Engineer: The target is prefoldin subunit 4 from Paramecium.

Target sequence: MKFTSTDNIEVDRQDQQKINSFSRFNLQYHELIRLNQARKDELTRLSDGKDEMELMEDDEKIPYKFGDSFVRVSVEKARTLIDEQVVQIKKQFEEDTKKIEETLKQMNNLKAKLYAKFGSQINLDDE

Starting binder: QPLPIDLPEEERDDYLELRAKVESPSPEVERTVLRQAKEVARQYGAKAIILRREGNTYYAQLFR

The two are predicted to dock like this:
């Protein structure tokens, strides 16, 4: 039998799990946004590097960074390596864009459930 | 400008609980308690606050 003075809705273990999940998704959301911004910046740097090489001969040798080392490669090889990097970065960007959308949907789903139970009593930080 | 409300803390296993005993509850006092609880939540790393009142005492539960 339920009758209440309106303000004493219990927080059970499932509610705490939803809050915890919301917190984890919020962290993931912001990290993915940060990663995709870094990918945009890297794509700009790679584009600038290709433009600089446009004036060079194909057989000219330039230092190219592999990990923490530099290896001298032809300009032609450097363009190929840059093109391959661009493809991979764009692929990762699109994959993580979809993860951002899924994460936001999960956060909104959890918010809807928590607000439905707790109403104005619950205050969620999603910034 | 309302005066700061005393907000003693008690850490529990799964959340931090703040309590504020007030002379007269009101929407203005509730907003002040919530504002102060949000400041503590920021320091504690909490992403959720559940604010309740029983009589003249507000309870804020802060969850990470």
């Amino acid at each position: 039998m339920k009758f209440t003075s309106t303000d004493n809705i219990e927080v059970d273990r499932q509610d705490q799990q939803k809050i915890n999940s919301f917190s984890r998704f919020n962290l993931q959301y912001h990290e993915l946004i940060r990663l995709n911004q870094a990918r945009k910046d890297e794509l700009t740097r790679l584009s600038d590097g290709k433009d600089e090489m446009e004036l060079m001969e194909d057989d000219e040798k330039i230092p190219y960074k592999f990990g923490d080392s530099f290896v001298r490669v032809s300009v032609e090889k450097a363009r190929t390596l840059i093109d391959e990097q661009v493809v991979q970065i764009k692929k990762q960007f699109e994959e993580d864009t979809k993860k951002i959308e899924e994460t936001l949907k999960q956060m909104n789903n959890l918010k809807a459930k928590l607000y439905a139970k707790f109403g104005s009593q619950i205050n969620l930080d999603d910034e | 400008q309302p005066l700061p409300i005393d907000l003693p803390e008690e850490e529990r296993d799964d959340y931090l609980e703040l309590r504020a005993k007030v002379e007269s509850p009101s929407p203005e006092v509730e907003r002040t308690v919530l504002r102060q609880a949000k400041e503590v939540a920021r320091q504690y790393g909490a992403k959720a606050i559940i604010l309740r009142r029983e009589g003249n005492t507000y309870y804020a539960q802060l969850f990470r």

Every structure and binding outcome here is a prediction from a modeled interface, not a measurement.

What do A48S, L51M and F63R do together in the binder?

Analyst: That variant comes out behind in the prediction, with no reliable pose. In the starting template, strand residue Ala48 touches target Ile19, Leu51 bonds backbone to backbone with target Gln121, and Phe63 covers target Val11, Gln16 and Ile19. Polar side chains may suit this largely greasy patch poorly, but no single replacement can be blamed.

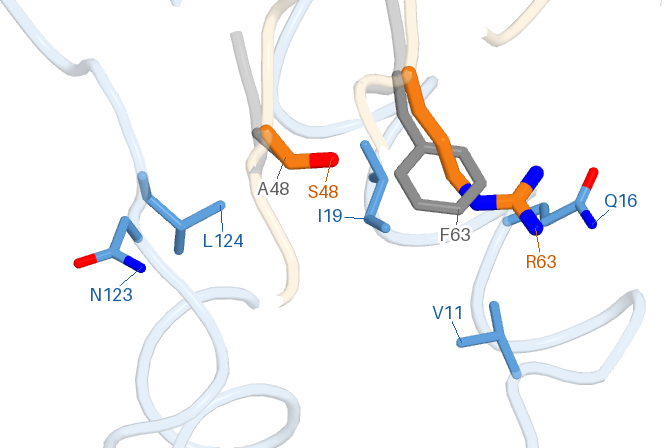
F63R and A48S laid onto the template's pose near target Val11, Gln16 and Ile19, with old side chains gray, new ones orange and target residues blue. Throughout, dashed lines are the polar contacts of just the one model drawn; the text goes by what most predictions agree on, which may be fewer bonds.

Engineer: What about L51F alone?

Analyst: Predicted affinity is about the same, so the template stays. The bond to target Gln121 survives, as it needs only backbone atoms. The pose shifts, and Lys47 and Phe63 lose their packing against target Asp125 and Ile19, respectively.

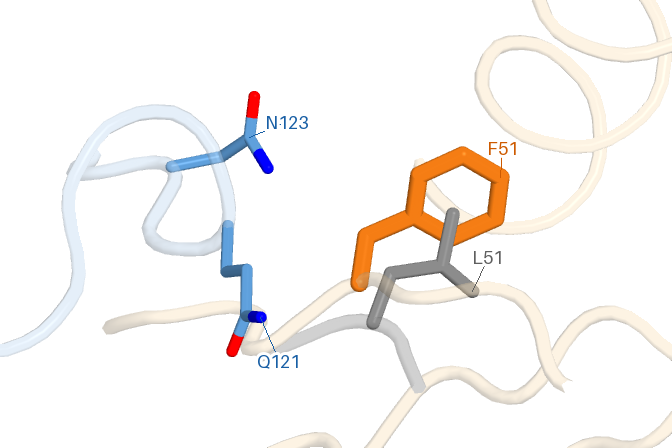
L51F with target Gln121 and Asn123.

Engineer: And A48Y?

Analyst: It comes out far behind in the prediction, without a dependable pose. Alanine's methyl group rests against target Ile19, where an aromatic ring probably lacks room.

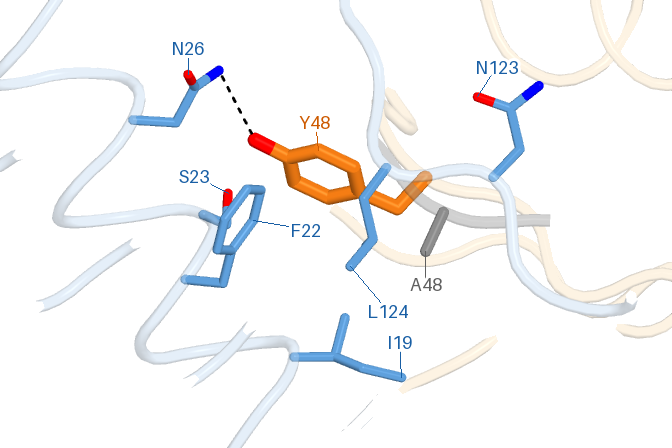
A48Y with target Ile19, Phe22 and Ser23.

Engineer: How does I50A fare, along the same strand?

Analyst: Predicted affinity is lower, and the binder's placement is uncertain. Ile50 nestles against target Phe118, Gln121 and Ile122, a space that alanine likely leaves underfilled.

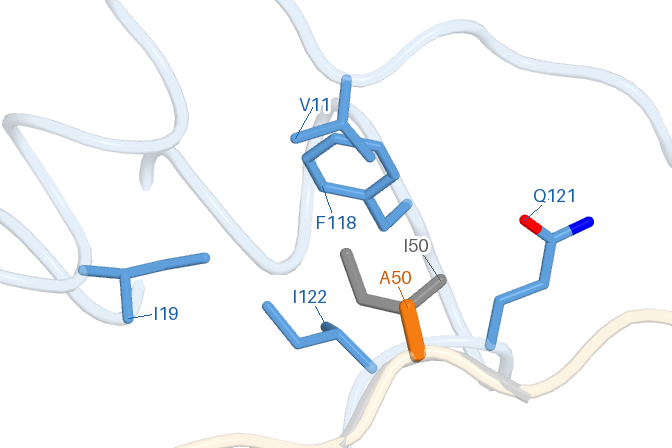
I50A laid onto the template's pose, with target Phe118, Gln121 and Ile122.

Engineer: What happens with A48G?

Analyst: Predicted affinity is much lower, with no trustworthy pose. Glycine removes the methyl that meets target Ile19 and may loosen the strand. With tyrosine also unfavorable, this suggests a snug fit around alanine.

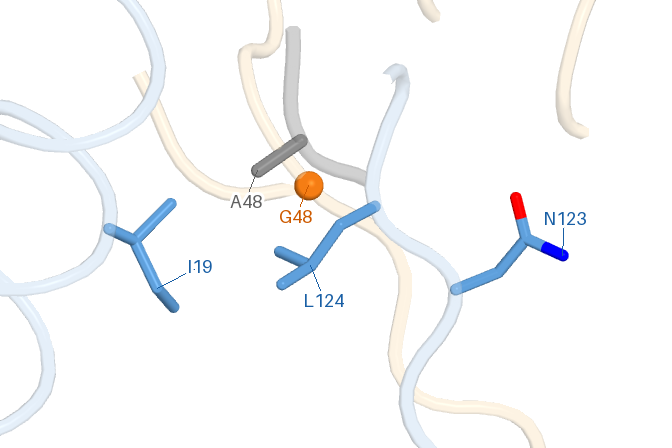
A48G with target Ile19, Asn123 and Leu124.

Engineer: And D14E, A48L and R64M combined?

Analyst: The variant comes out far behind in the prediction and has no settled pose. In the template's loops, Asp14 only grazes target Gln16, and Arg64 brushes target Ile19, Asn20 and Ser23. Crowding by Leu48 near target Ile19 is plausible, though not isolated here.

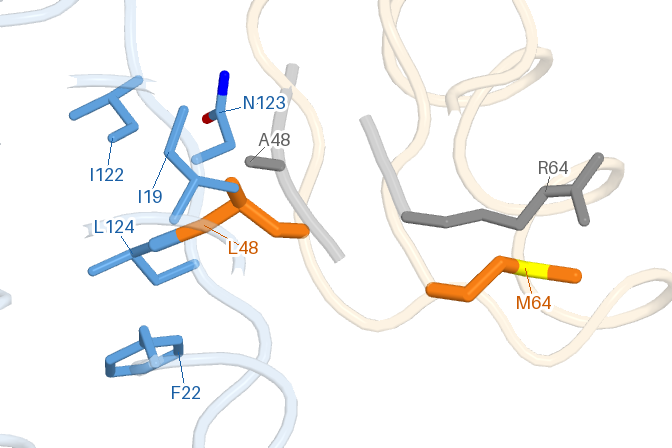
A48L and R64M with target Ile19, Phe22 and Leu124.

Engineer: What about A48V, R52E and R53I, all on one strand?

Analyst: Predicted affinity is far lower, again without a reliable pose. Template Arg52 hydrogen-bonds to the backbone of target Ile9, while Arg53 skims target Asp7. Valine could crowd target Ile19, or removing positive charge near an acidic stretch could matter. These effects cannot be separated.

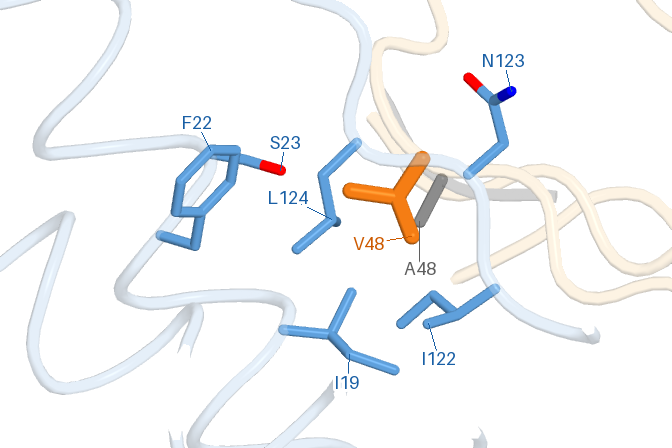
A48V with target Ile19, Phe22 and Ile122.

Engineer: What does K47E do?

Analyst: It comes out well behind in the prediction, with no credible pose. Lys47 touches target Ser23 and forms both a salt bridge and a backbone bond with target Asp125. Glutamate would likely repel that aspartate.

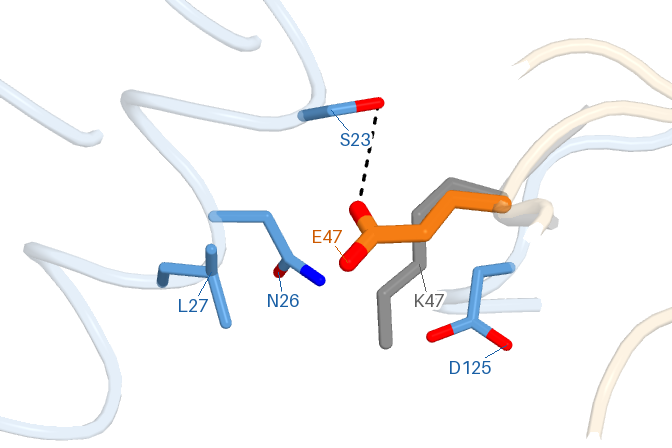
K47E with target Ser23, Asn26 and Asp125.

Engineer: And D14G, K47A and I50L together?

Analyst: This variant comes out ahead in the prediction and becomes the template. Ala47 gives up the salt bridge but keeps the backbone bond to target Asp125, and sits against target Phe22, Ser23 and Asn26. Leu50 retains isoleucine's partners, Gly14 still only grazes target Gln16, and Phe63 gains a backbone hydrogen bond to target Ser23. The credit cannot be divided, but the salt bridge appears dispensable.

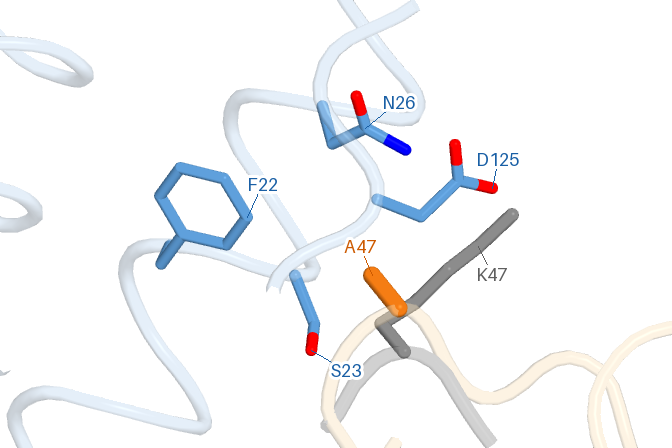
K47A with target Phe22, Ser23, Asn26 and Asp125.

Engineer: What about L34N, in the binder's helix?

Analyst: Predicted affinity is lower. Leu34 leans on target Asn123, which the polar asparagine hardly reaches. Leu50 gains contact with target Val11, but Ala47 loses target Asn26 and Phe63 its bond to target Ser23. Leucine may help seat the binder.

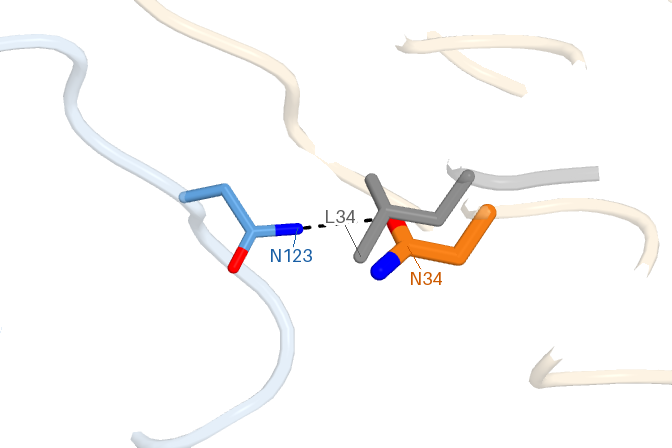
L34N with target Asn123.

Engineer: How does I49N compare?

Analyst: It comes out far behind in the prediction, and the pose is unresolved. Ile49 pairs with target Asn123 through the backbone, which asparagine could also do, so contacts alone don't explain this. Isoleucine favors strands and may hold this one in shape.

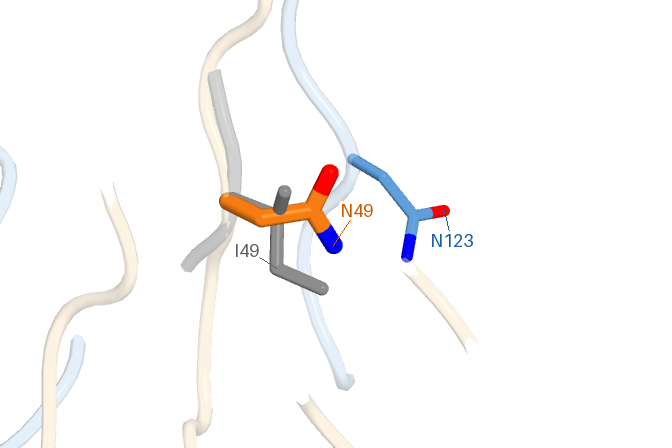
I49N with target Asn123.

Engineer: And L50F?

Analyst: Predicted affinity is much lower, with no dependable placement. Leucine fits against target Phe118, Gln121 and Ile122. Phenylalanine is also hydrophobic, but its rigid ring is probably too bulky there.

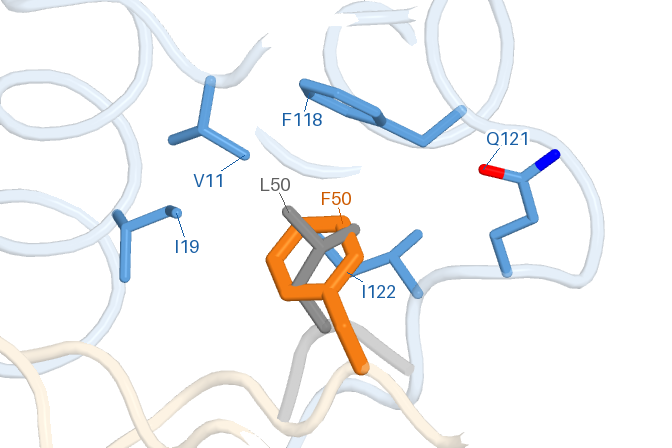
L50F with target Phe118, Gln121 and Ile122.

Engineer: What comes of D13S, L50A and E54G?

Analyst: The combination comes out behind in the prediction. Ala50 loses target Phe118 and only skims target Val11, Gln121 and Ile122. Ser13, like aspartate, has only marginal contact, and Gly54 drops a faint one with target Asn8. Phe63 picks up target Val11 but loses its bond to target Ser23, and Ala47 leaves target Asn26. Underfilling at position 50 would match I50A, though the other replacements may contribute.

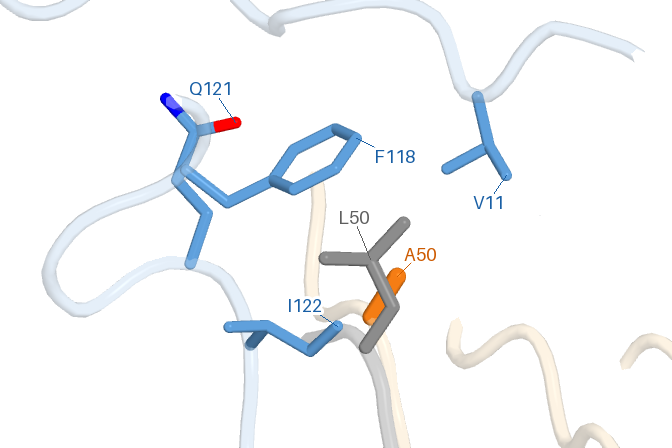
L50A with target Val11, Phe118, Gln121 and Ile122.

Engineer: And E54K by itself?

Analyst: It comes out level in the prediction, so the template stays. Glu54 only brushes target Asn8 and lysine makes no lasting contact, suggesting that charge matters little here.

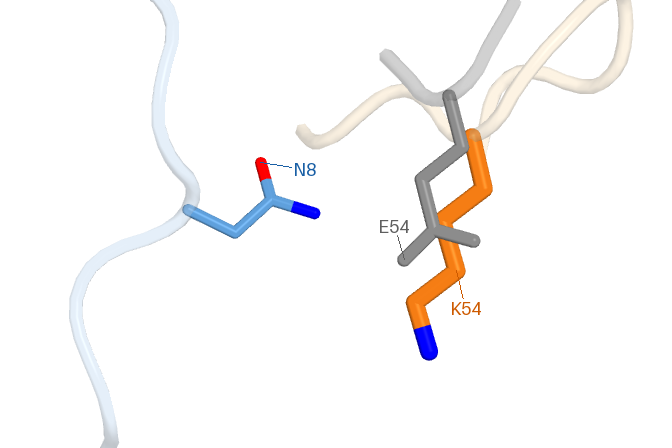
E54K with target Asn8.

Engineer: What about R52Q?

Analyst: Predicted affinity is higher, making this the template. Arg52 rests against target Asn8. Glutamine keeps that contact, hydrogen-bonds to the backbone of target Ile9, and both touches and hydrogen-bonds to target Gln121. Its shorter, neutral side chain seems suited to bridging these two target segments.

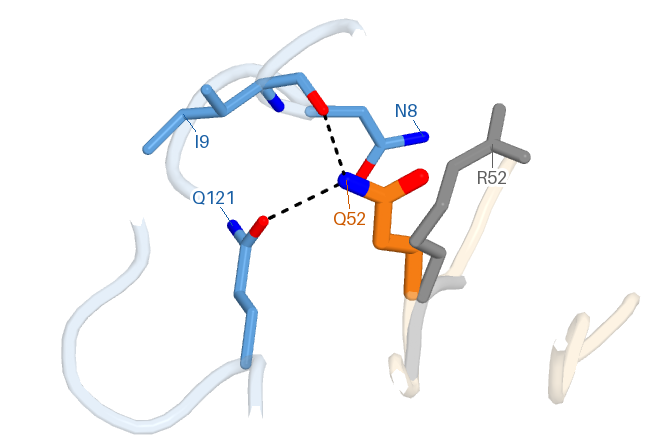
R52Q with target Asn8, Ile9 and Gln121.

Engineer: And Q61R, on the neighboring strand?

Analyst: It comes out ahead in the prediction and is carried forward. Both side chains merely graze target Val11, so local contacts don't explain the gain. Elsewhere, Gly14 and Ala48 gain backbone hydrogen bonds to target Asn20 and Ser23, respectively, and Tyr15 meets target Gln16. Ala47 loses target Phe22, and Gln52 its packing against target Gln121. The effect may be indirect.

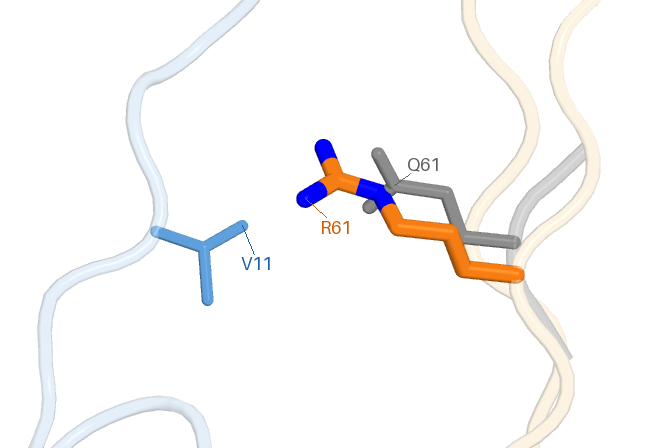
Q61R with target Val11.

Engineer: What does L50I do on this template?

Analyst: Predicted affinity is lower. Isoleucine keeps target Phe118 and Ile122 but trades Gln121 for Val11. Ala48, Gln52 and Phe63 gain packing, while Asp13, Gly14 and Tyr15 lose their hold on target Gln16 and Asn20. Branching nearer the backbone may seat the binder differently, and here leucine is favored.

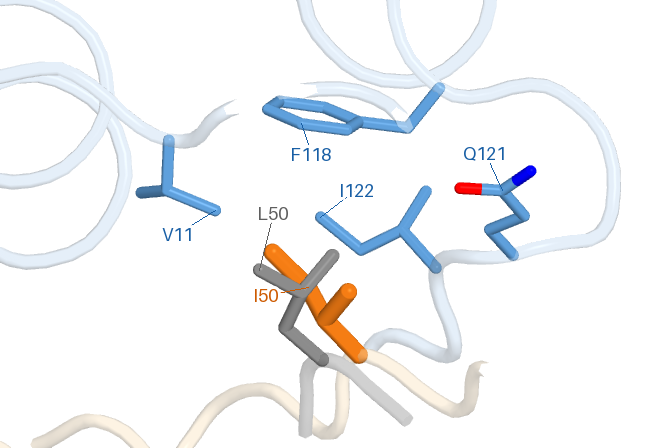
L50I with target Val11, Phe118, Gln121 and Ile122.

Engineer: And L34Y?

Analyst: That variant comes out far behind in the prediction. Tyrosine still lies against target Asn123, but Ala48 loses its bond to target Ser23 and Phe63 its contact with target Asn20. The larger ring may nudge the binder away from the target's helix.

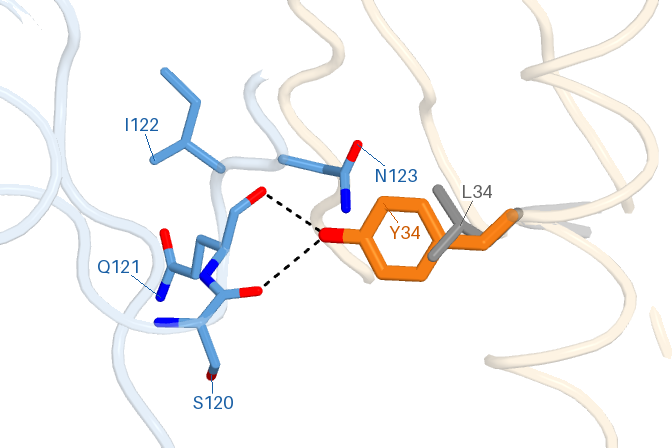
L34Y with target Gln121, Ile122 and Asn123.

Engineer: Which design is best overall?

Analyst: The template carrying D14G, K47A, I50L, R52Q and Q61R. Its predicted affinity is far higher than the start's, and its interface is modeled with confidence.

Final binder: QPLPIDLPEEERDGYLELRAKVESPSPEVERTVLRQAKEVARQYGAAAILLQREGNTYYARLFR

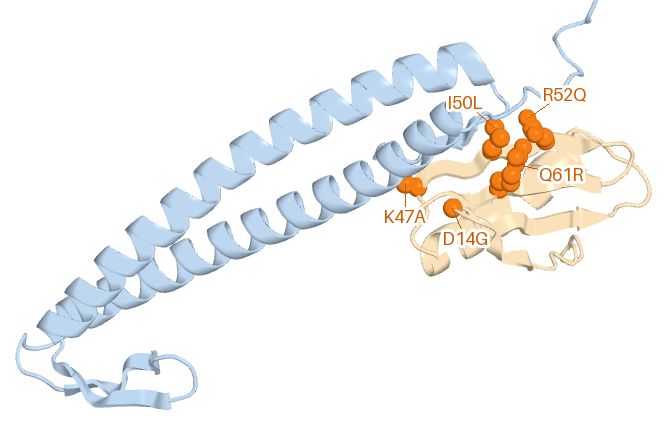
The final complex, with the target pale blue, the binder pale orange and side chains that differ from the start as orange spheres.

Engineer: What does this target want from a binder?

Analyst: The predictions favor a strand whose residues 47, 49 and 51 pair through the backbone with target Asp125, Asn123 and Gln121. Along it, they favor alanine at 47 and 48, strand-forming isoleucine at 49, leucine at 50 against target Phe118 and Ile122, and glutamine at 52 linking target Ile9 and Gln121. Leu34 supports the pairing at target Asn123. Phe63 and residues 13 to 15 engage the target helix around Gln16 and Asn20, perhaps helped indirectly by Arg61. Position 51 tolerates phenylalanine, and 54 tolerates lysine.

The predictions disfavor negative charge at 47, glycine or larger side chains at 48, asparagine at 49, alanine or phenylalanine at 50, and asparagine or tyrosine at 34.